Client: The target is UPF0102 protein COW06_02450, from unclassified Candidatus Gracilibacteria: MTLSSRTVGDKAELLAIDYLQKHDYEIIETNFVASKGGEVDIIAKKDGITVFFEVKYRSSESYGSAVETFSRTKKRRFLFAVRWYCMKQKIKEESVRIDFIAIQKMPTSHRLTHFKNVEMN

The starting design is a 72-residue minibinder: MDYDLDIEGLAMKYKGFEMSEEELKELIIHAFRAEYGEDAEISEEELRRVAEKAREKAEQYKNAEVYEFPLQ

Computed backbone of the complex, before any changes:
């Protein structure tokens, strides 16, 4: 399995993919980038619904992607990437969902929280 | 309410990372500066209000699914 070469981001994406596959999601694409710079971490499909994921990881209380903020510009670029992908793949809006995955490193485990059908406005 | 901060993003991080109240306040300050400049300062009153909104929004995610993976 070959994924992005980043250190912490690679770990979080691997954990998220493992979780998604065990929960019957089909992984379609990772690290999709639209021509105007928006990015989607994971694109998957389940029960006829295409789901777009943003994944964030925290390895300590104060560090990692947990402190990275969602600027309004970043949200607009993410939504642009989603719409671009849907246009290119001819996916209807009613067959789309946006989810968020937070992964927290714990002393003896990783804790994954899956937020389904999030608002991006 | 006058500031254009991502309350939903704050709420998901607050809940998903089980942040303390102090960690949430630090996140809000960081988000404020990322949006309005490194020298921007948010008043104590606005900080409390944004934190309250984020906590209220986080309650809407009480049904989020949680999984734990052992370290490898």
């Amino acid at each position: 399995m070959t994924l992005s070469s980043r250190t912490v981001g690679d770990k979080a994406e691997l954990l998220a993919i493992d979780y998604l596959q065990k929960h019957d999601y089909e992984i379609i694409e990772t690290n999709f980038v639209a021509s105007k710079g928006g990015e989607v971490d994971i694109i998957a499909k389940k029960d006829g619904i295409t789901v777009f994921f943003e994944v964030k990881y925290r390895s300590s209380e104060s560090y990692g992607s947990a402190v990275e903020t969602f600027s309004r510009t970043k949200k607009r670029r993410f939504l642009f990437a989603v719409r671009w992908y849907c246009m290119k793949q001819k996916i209807k809006e009613e067959s789309v969902r946006i989810d968020f995955i937070a992964i927290q490193k714990m002393p003896t485990s990783h804790r994954l929280t899956h937020f389904k059908n999030v608002e991006m406005n | 309410m006058d500031y254009d901060l991502d309350i939903e993003g704050l709420a998901m991080k607050y809940k998903g990372f089980e942040m303390s109240e102090e960690e949430l306040k630090e996140l809000i300050i960081h988000a404020f500066r990322a949006e309005y400049g490194e020298d921007a300062e948010i008043s104590e009153e606005e900080l409390r209000r944004v934190a309250e909104k984020a906590r209220e929004k986080a309650e809407q995610y009480k049904n989020a699914e949680v999984y734990e993976f052992p370290l490898q």

Where does it sit?

Consultant: It lies along the target strand from H110 to K116, across F100 and A102, and against the helical residues Y19, F70 and R72. Every structure and outcome here is computed, not measured. Replacements are in the binder, and the residues they touch are the target's. Each trial is compared with the reference, the best design so far.

Client: Trial 1 changes D to G at position 4, F to Y at 17 and E to I at 23. D4 and E23 form salt bridges with R72 and R58, while F17, in helix 1, packs among K56, Y57, R58 and A102.

Consultant: Predicted affinity is far lower. No reliable pose emerges, so lost charge pairs and the added hydroxyl are all suspects.

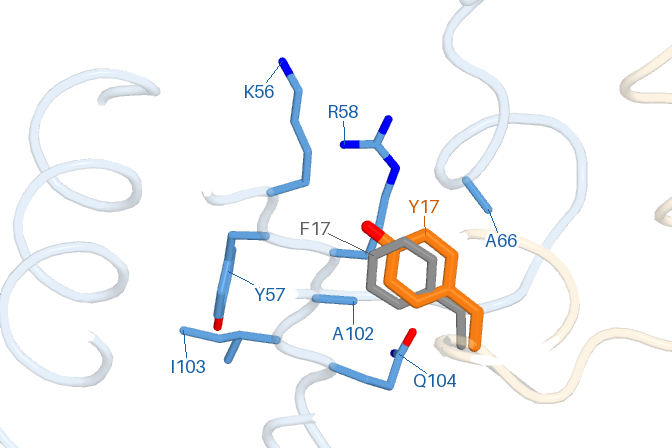
F to Y at 17 near K56, Y57 and A102, with old side chains gray, new ones orange and target residues blue. Dashes in these pictures mark polar contacts in a single prediction; the text goes by what most predictions agree on, which may be fewer bonds.

Client: Trial 2 has D to N at 6, K to R at 13 and A to H at 64. D6 pairs with K75, D6 and K13 touch F70, and A64 touches F115.

Consultant: Predicted binding hardly moves. N6 loses the salt bridge, R13 gains one with E54, and H64 reaches T113, so the effects may cancel.

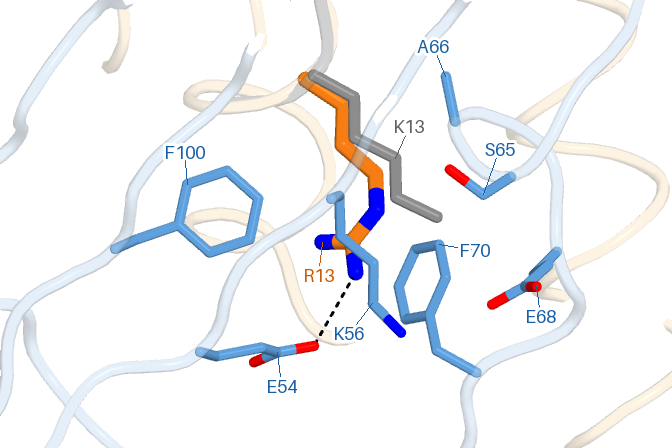
K to R at 13, with E54, F70 and F100.

Client: Trial 3 takes F to E at 17 and F to I at 69, a loop position resting on Y19 and L112.

Consultant: The pair is computed to be unfavorable. The pose is uncertain, but a charge probably suits the ring's pocket at 17 poorly.

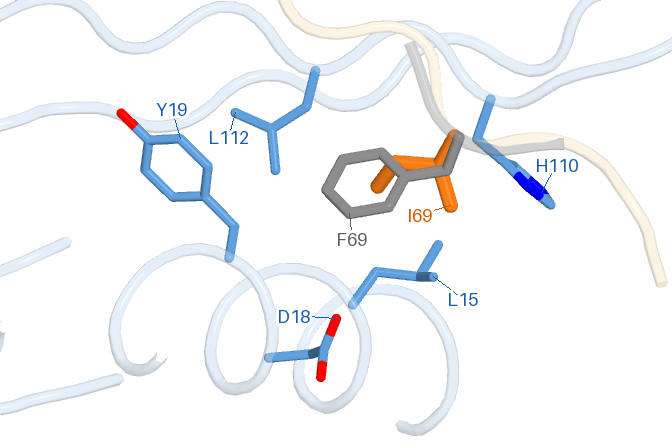
F to I at 69, with Y19 and L112.

Client: And trial 4, K to E at 15, which touches F115, with F to M at 69?

Consultant: That is predicted to impair binding. E15 still meets F115, while M69 trades Y19 for the target's L15. Losing the aromatic contact may matter.

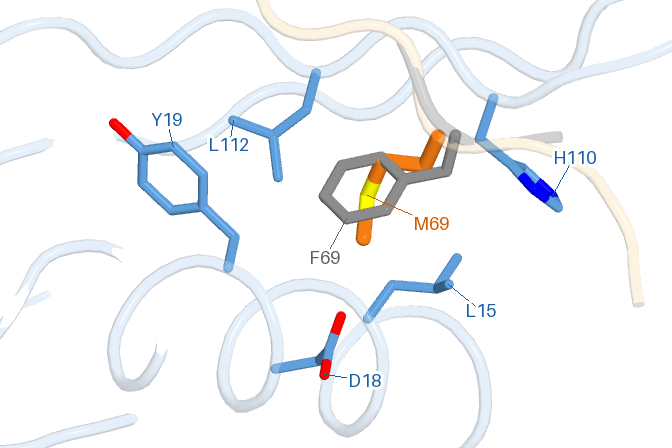
F to M at 69, with the target's L15, Y19 and L112.

Client: Trial 5 makes E to Q at 8, in helix 1, and A to Y at 64, in the strand. E8 hydrogen-bonds to the backbone of E119, close to its negative charge; A64 meets F115.

Consultant: Predicted affinity is higher, and this becomes the reference. Q8 keeps the bond without the likely repulsion, and Y64 covers both T113 and F115. Either could be responsible.

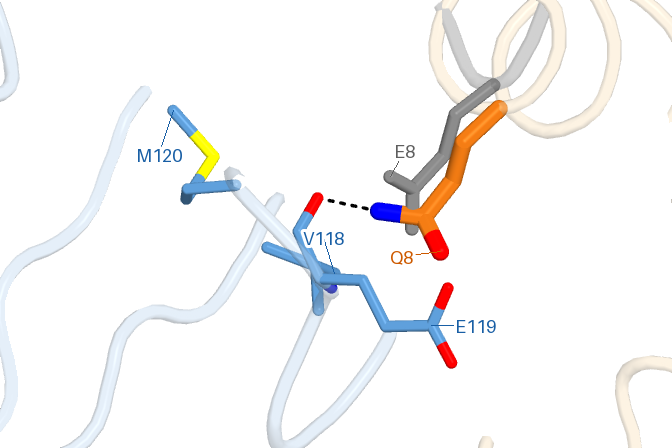
E to Q at 8, with V118, E119 and M120.

Client: Trial 6 changes that Y to R at 64, and Y to F at 67, which lies against Y19, H23 and L112.

Consultant: Together they are predicted to destabilize the complex greatly. R64 keeps the same neighbors, and F67 loses packing on L112 but retains its backbone pairing. Such modest shifts don't explain the drop.

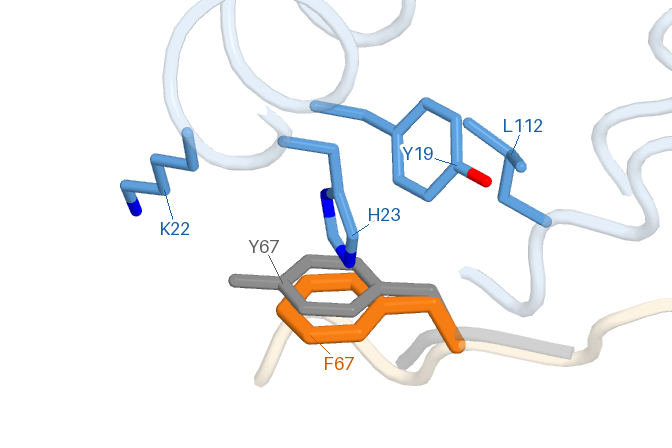
Y to F at 67, with Y19, H23 and L112.

Client: Trial 7 is D to Y at 6, the loop partner of K75, and A to I at 34, which grazes T69 and S71.

Consultant: The computed effect is unfavorable. Y6 rests on F70 without a salt bridge, and I34 only brushes V67. The ring may fit this spot badly.

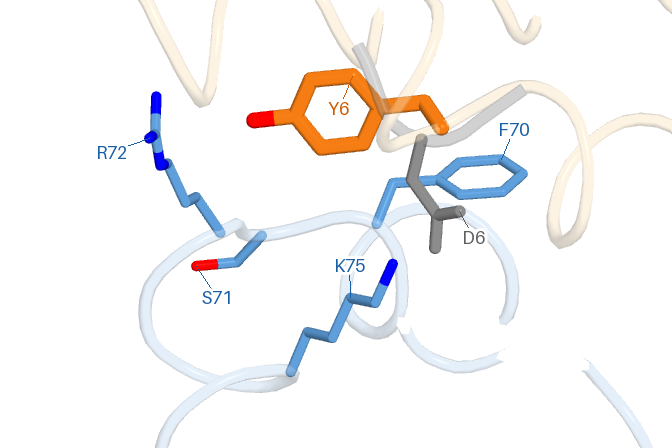
D to Y at 6, with F70 and K75.

Client: Trial 8 is L to A at 71. This loop leucine touches T108, S109 and H110, and pairs with the T108 backbone.

Consultant: It is predicted to improve binding and is carried forward. A71 makes little contact, and the binder's Q72 takes over the backbone pairing. Less bulk perhaps lets the tail settle differently.

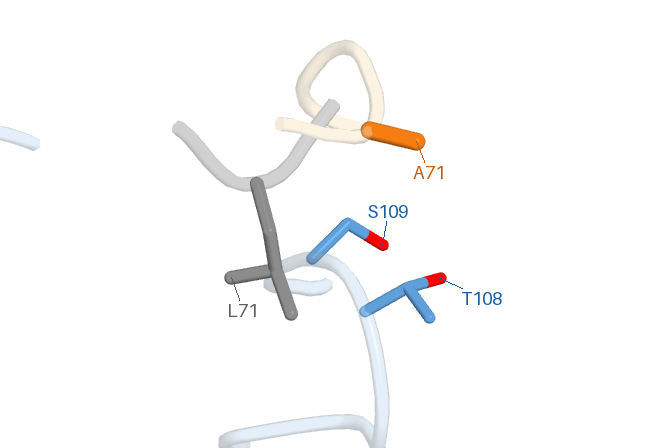
L to A at 71 near T108 and S109, with the old binder laid onto the new pose.

Client: Trial 9 takes that A to S at 71, and K to V at 15, beside F115.

Consultant: Predicted affinity is lower. Both keep their neighbors, but the binder's F17 loses I103 and Q104. Valine, a poor helix former, might disturb helix 1.

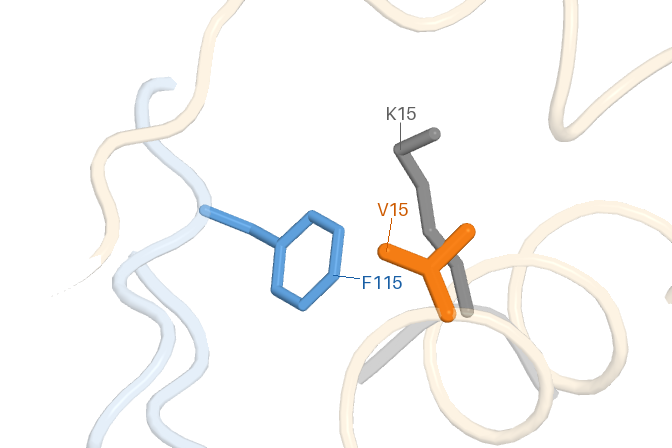
K to V at 15, with F115.

Client: Trial 10 combines F to Y at 17, in its pocket, with E to N at 18 and E to Q at 23, which pair with R111 and R58.

Consultant: These are predicted to impair binding severely. Both salt bridges vanish, and Y17 loses K56, I103 and Q104. Weaker charge pairing and a poorer fit are both plausible causes.

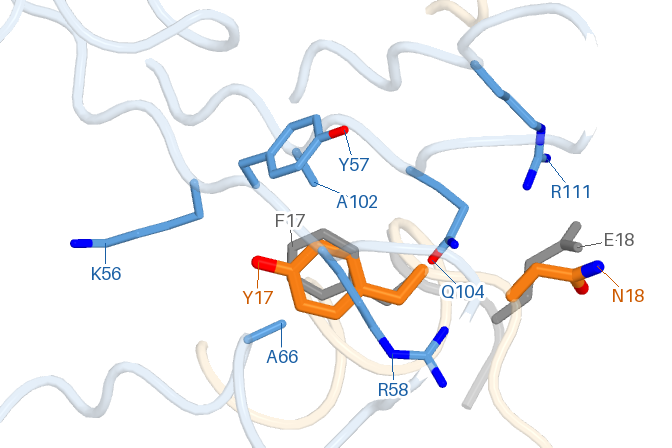
F to Y at 17 and E to N at 18, with K56, R58, Q104 and R111.

Client: Trial 11 has D to Y at 4, M to W at 12 and Y to Q at 64. D4 pairs with R72, M12 sits on F100, F115 and V118, and Y64 covers T113 and F115.

Consultant: The set is computed to be strongly unfavorable. Y4 cannot form the salt bridge, Q64 keeps its neighbors, and W12 leaves V118 for K56 and A102. The binder's Y61 also loses hydrogen bonds, so tryptophan may be wedging the surfaces apart.

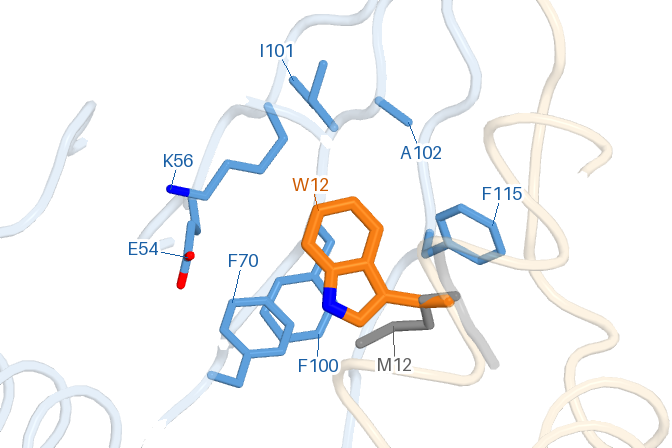
M to W at 12, with K56, F100, A102 and F115.

Client: Trial 12 makes E to L at 26, L to M at 27 and A to P at 71. L27, in helix 2, touches V67; E26 skims Y63 and G64, and A71 skims T108 and S109.

Consultant: Predicted affinity is about level. M27 keeps V67, L26 finds no lasting partner, and P71 stays peripheral, so the interface seems little altered.

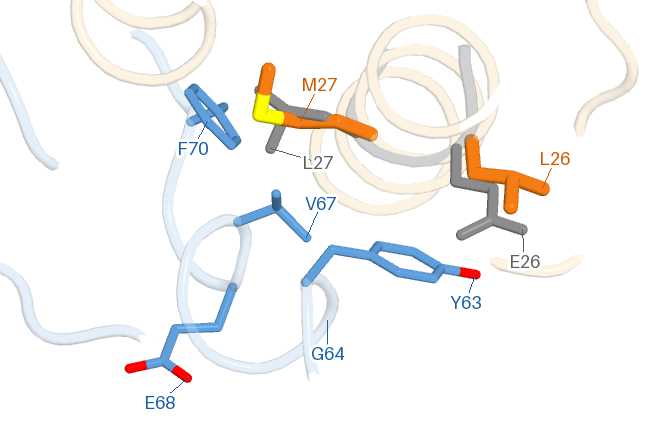
L to M at 27 and E to L at 26, with Y63, G64 and V67.

Client: What about trial 13, L to M at 27 alone, against V67?

Consultant: The computed effect is neutral. Methionine holds that contact, suggesting either hydrophobic side chain serves.

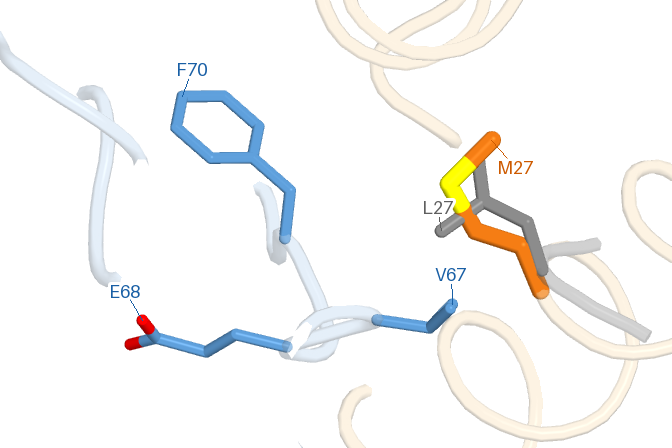
L to M at 27, with V67 and F70.

Client: Trial 14 is E to M at 18, the partner of R111, and E to Q at 35, which hydrogen-bonds to the R72 backbone.

Consultant: Predicted binding is essentially unchanged. Q35 loses its bond, while M18 spreads over Q104, M106 and R111. That packing may offset the missing salt bridge.

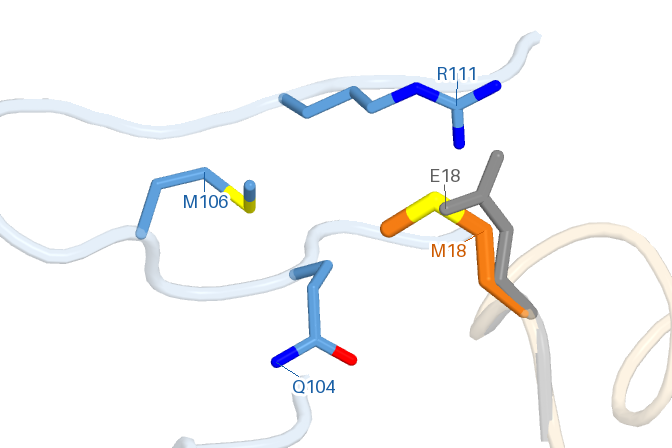
E to M at 18, with Q104, M106 and R111.

Client: Trial 15 changes only D to F at 6, opposite K75.

Consultant: This is predicted to destabilize the complex sharply, and the pose is unreliable. Since asparagine was tolerated, albeit alongside other replacements, aromatic bulk may matter beyond the lost charge.

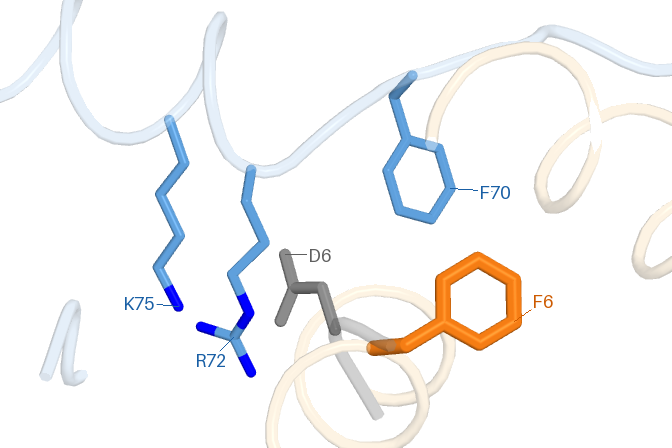
D to F at 6 near F70, R72 and K75, with the variant laid onto the earlier design's pose.

Client: Trial 16 is Y to H at 61, a loop residue touching F115 and bonding to the backbones of K116 and N117.

Consultant: Predicted affinity stays similar. H61 keeps F115 and the K116 bond and adds V118, perhaps making up for the N117 bond.

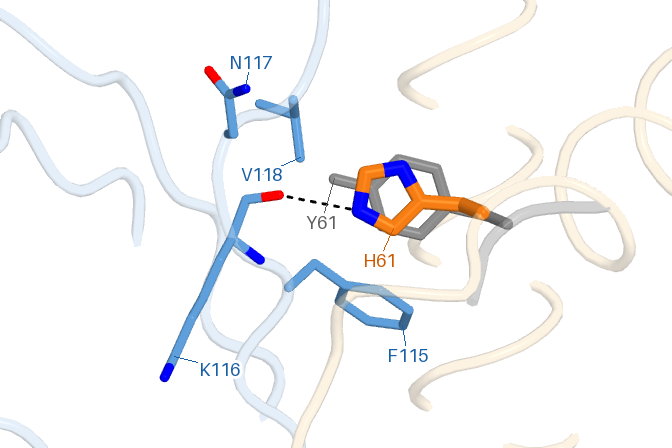
Y to H at 61, with F115, K116, N117 and V118.

Client: And trial 17, P to Y at 70, which lightly touches T108 and S109?

Consultant: It is computed to be unfavorable. Y70 packs on S109, but the binder's Q72 loses its pairing with T108. Proline may help shape the tail.

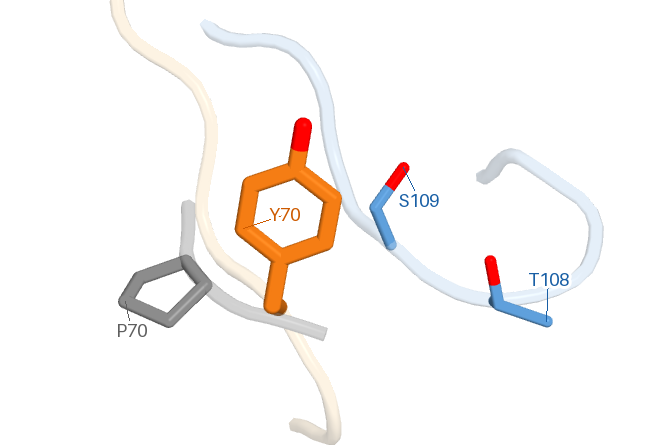
P to Y at 70, with T108 and S109.

Client: Trial 18 has K to L at 13, Y to I at 61 and E to Y at 68. K13 touches F70, Y61 meets F115 and the nearby backbone, and E68 touches R111.

Consultant: They are predicted to stabilize the complex, giving a new reference. L13 packs on K56, F70 and F100, I61 keeps F115 without the hydrogen bonds, and Y68 lies on R111. Leucine plausibly suits that aromatic patch, though no replacement is isolated.

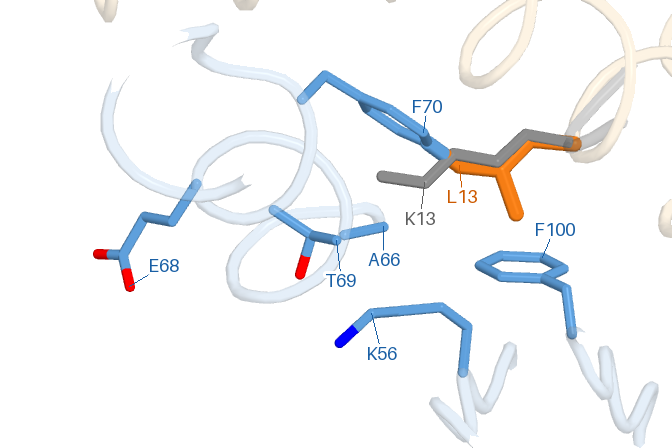
K to L at 13, with K56, F70 and F100.

Client: Which design is best overall?

Consultant: That one, with far higher predicted affinity than the start and a confidently modelled interface. It carries Q8, L13, I61, Y64, Y68 and A71: MDYDLDIQGLAMLYKGFEMSEEELKELIIHAFRAEYGEDAEISEEELRRVAEKAREKAEQIKNYEVYYFPAQ

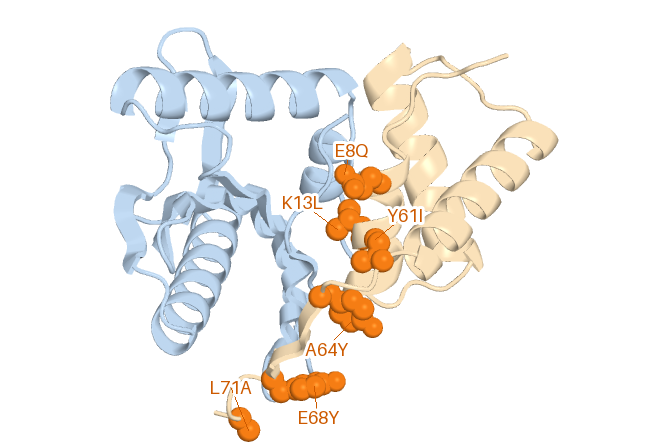
The final complex, target pale blue and binder pale orange, with side chains that differ from the start as orange spheres.

Client: So what does this target want?

Consultant: The predictions favor a hydrophobic helix face, with binder M12 and L13 against F100 and its neighbors, and F17 between K56 and A102. They also favor backbone pairing along the target's H110 to K116, dressed with binder aromatics Y64, Y67 and F69. Acids at 4, 6 and 23 meet R72, K75 and R58, while neutral Q8 suits E119. In the tail, they favor proline at 70 and a compact residue at 71; positions 27 and 61 allow some variety.

They disfavor phenylalanine at 6 and tyrosine at 70. Replacing M12, K15, F17, Y67 or F69 also looks risky, though that evidence comes only from combined replacements.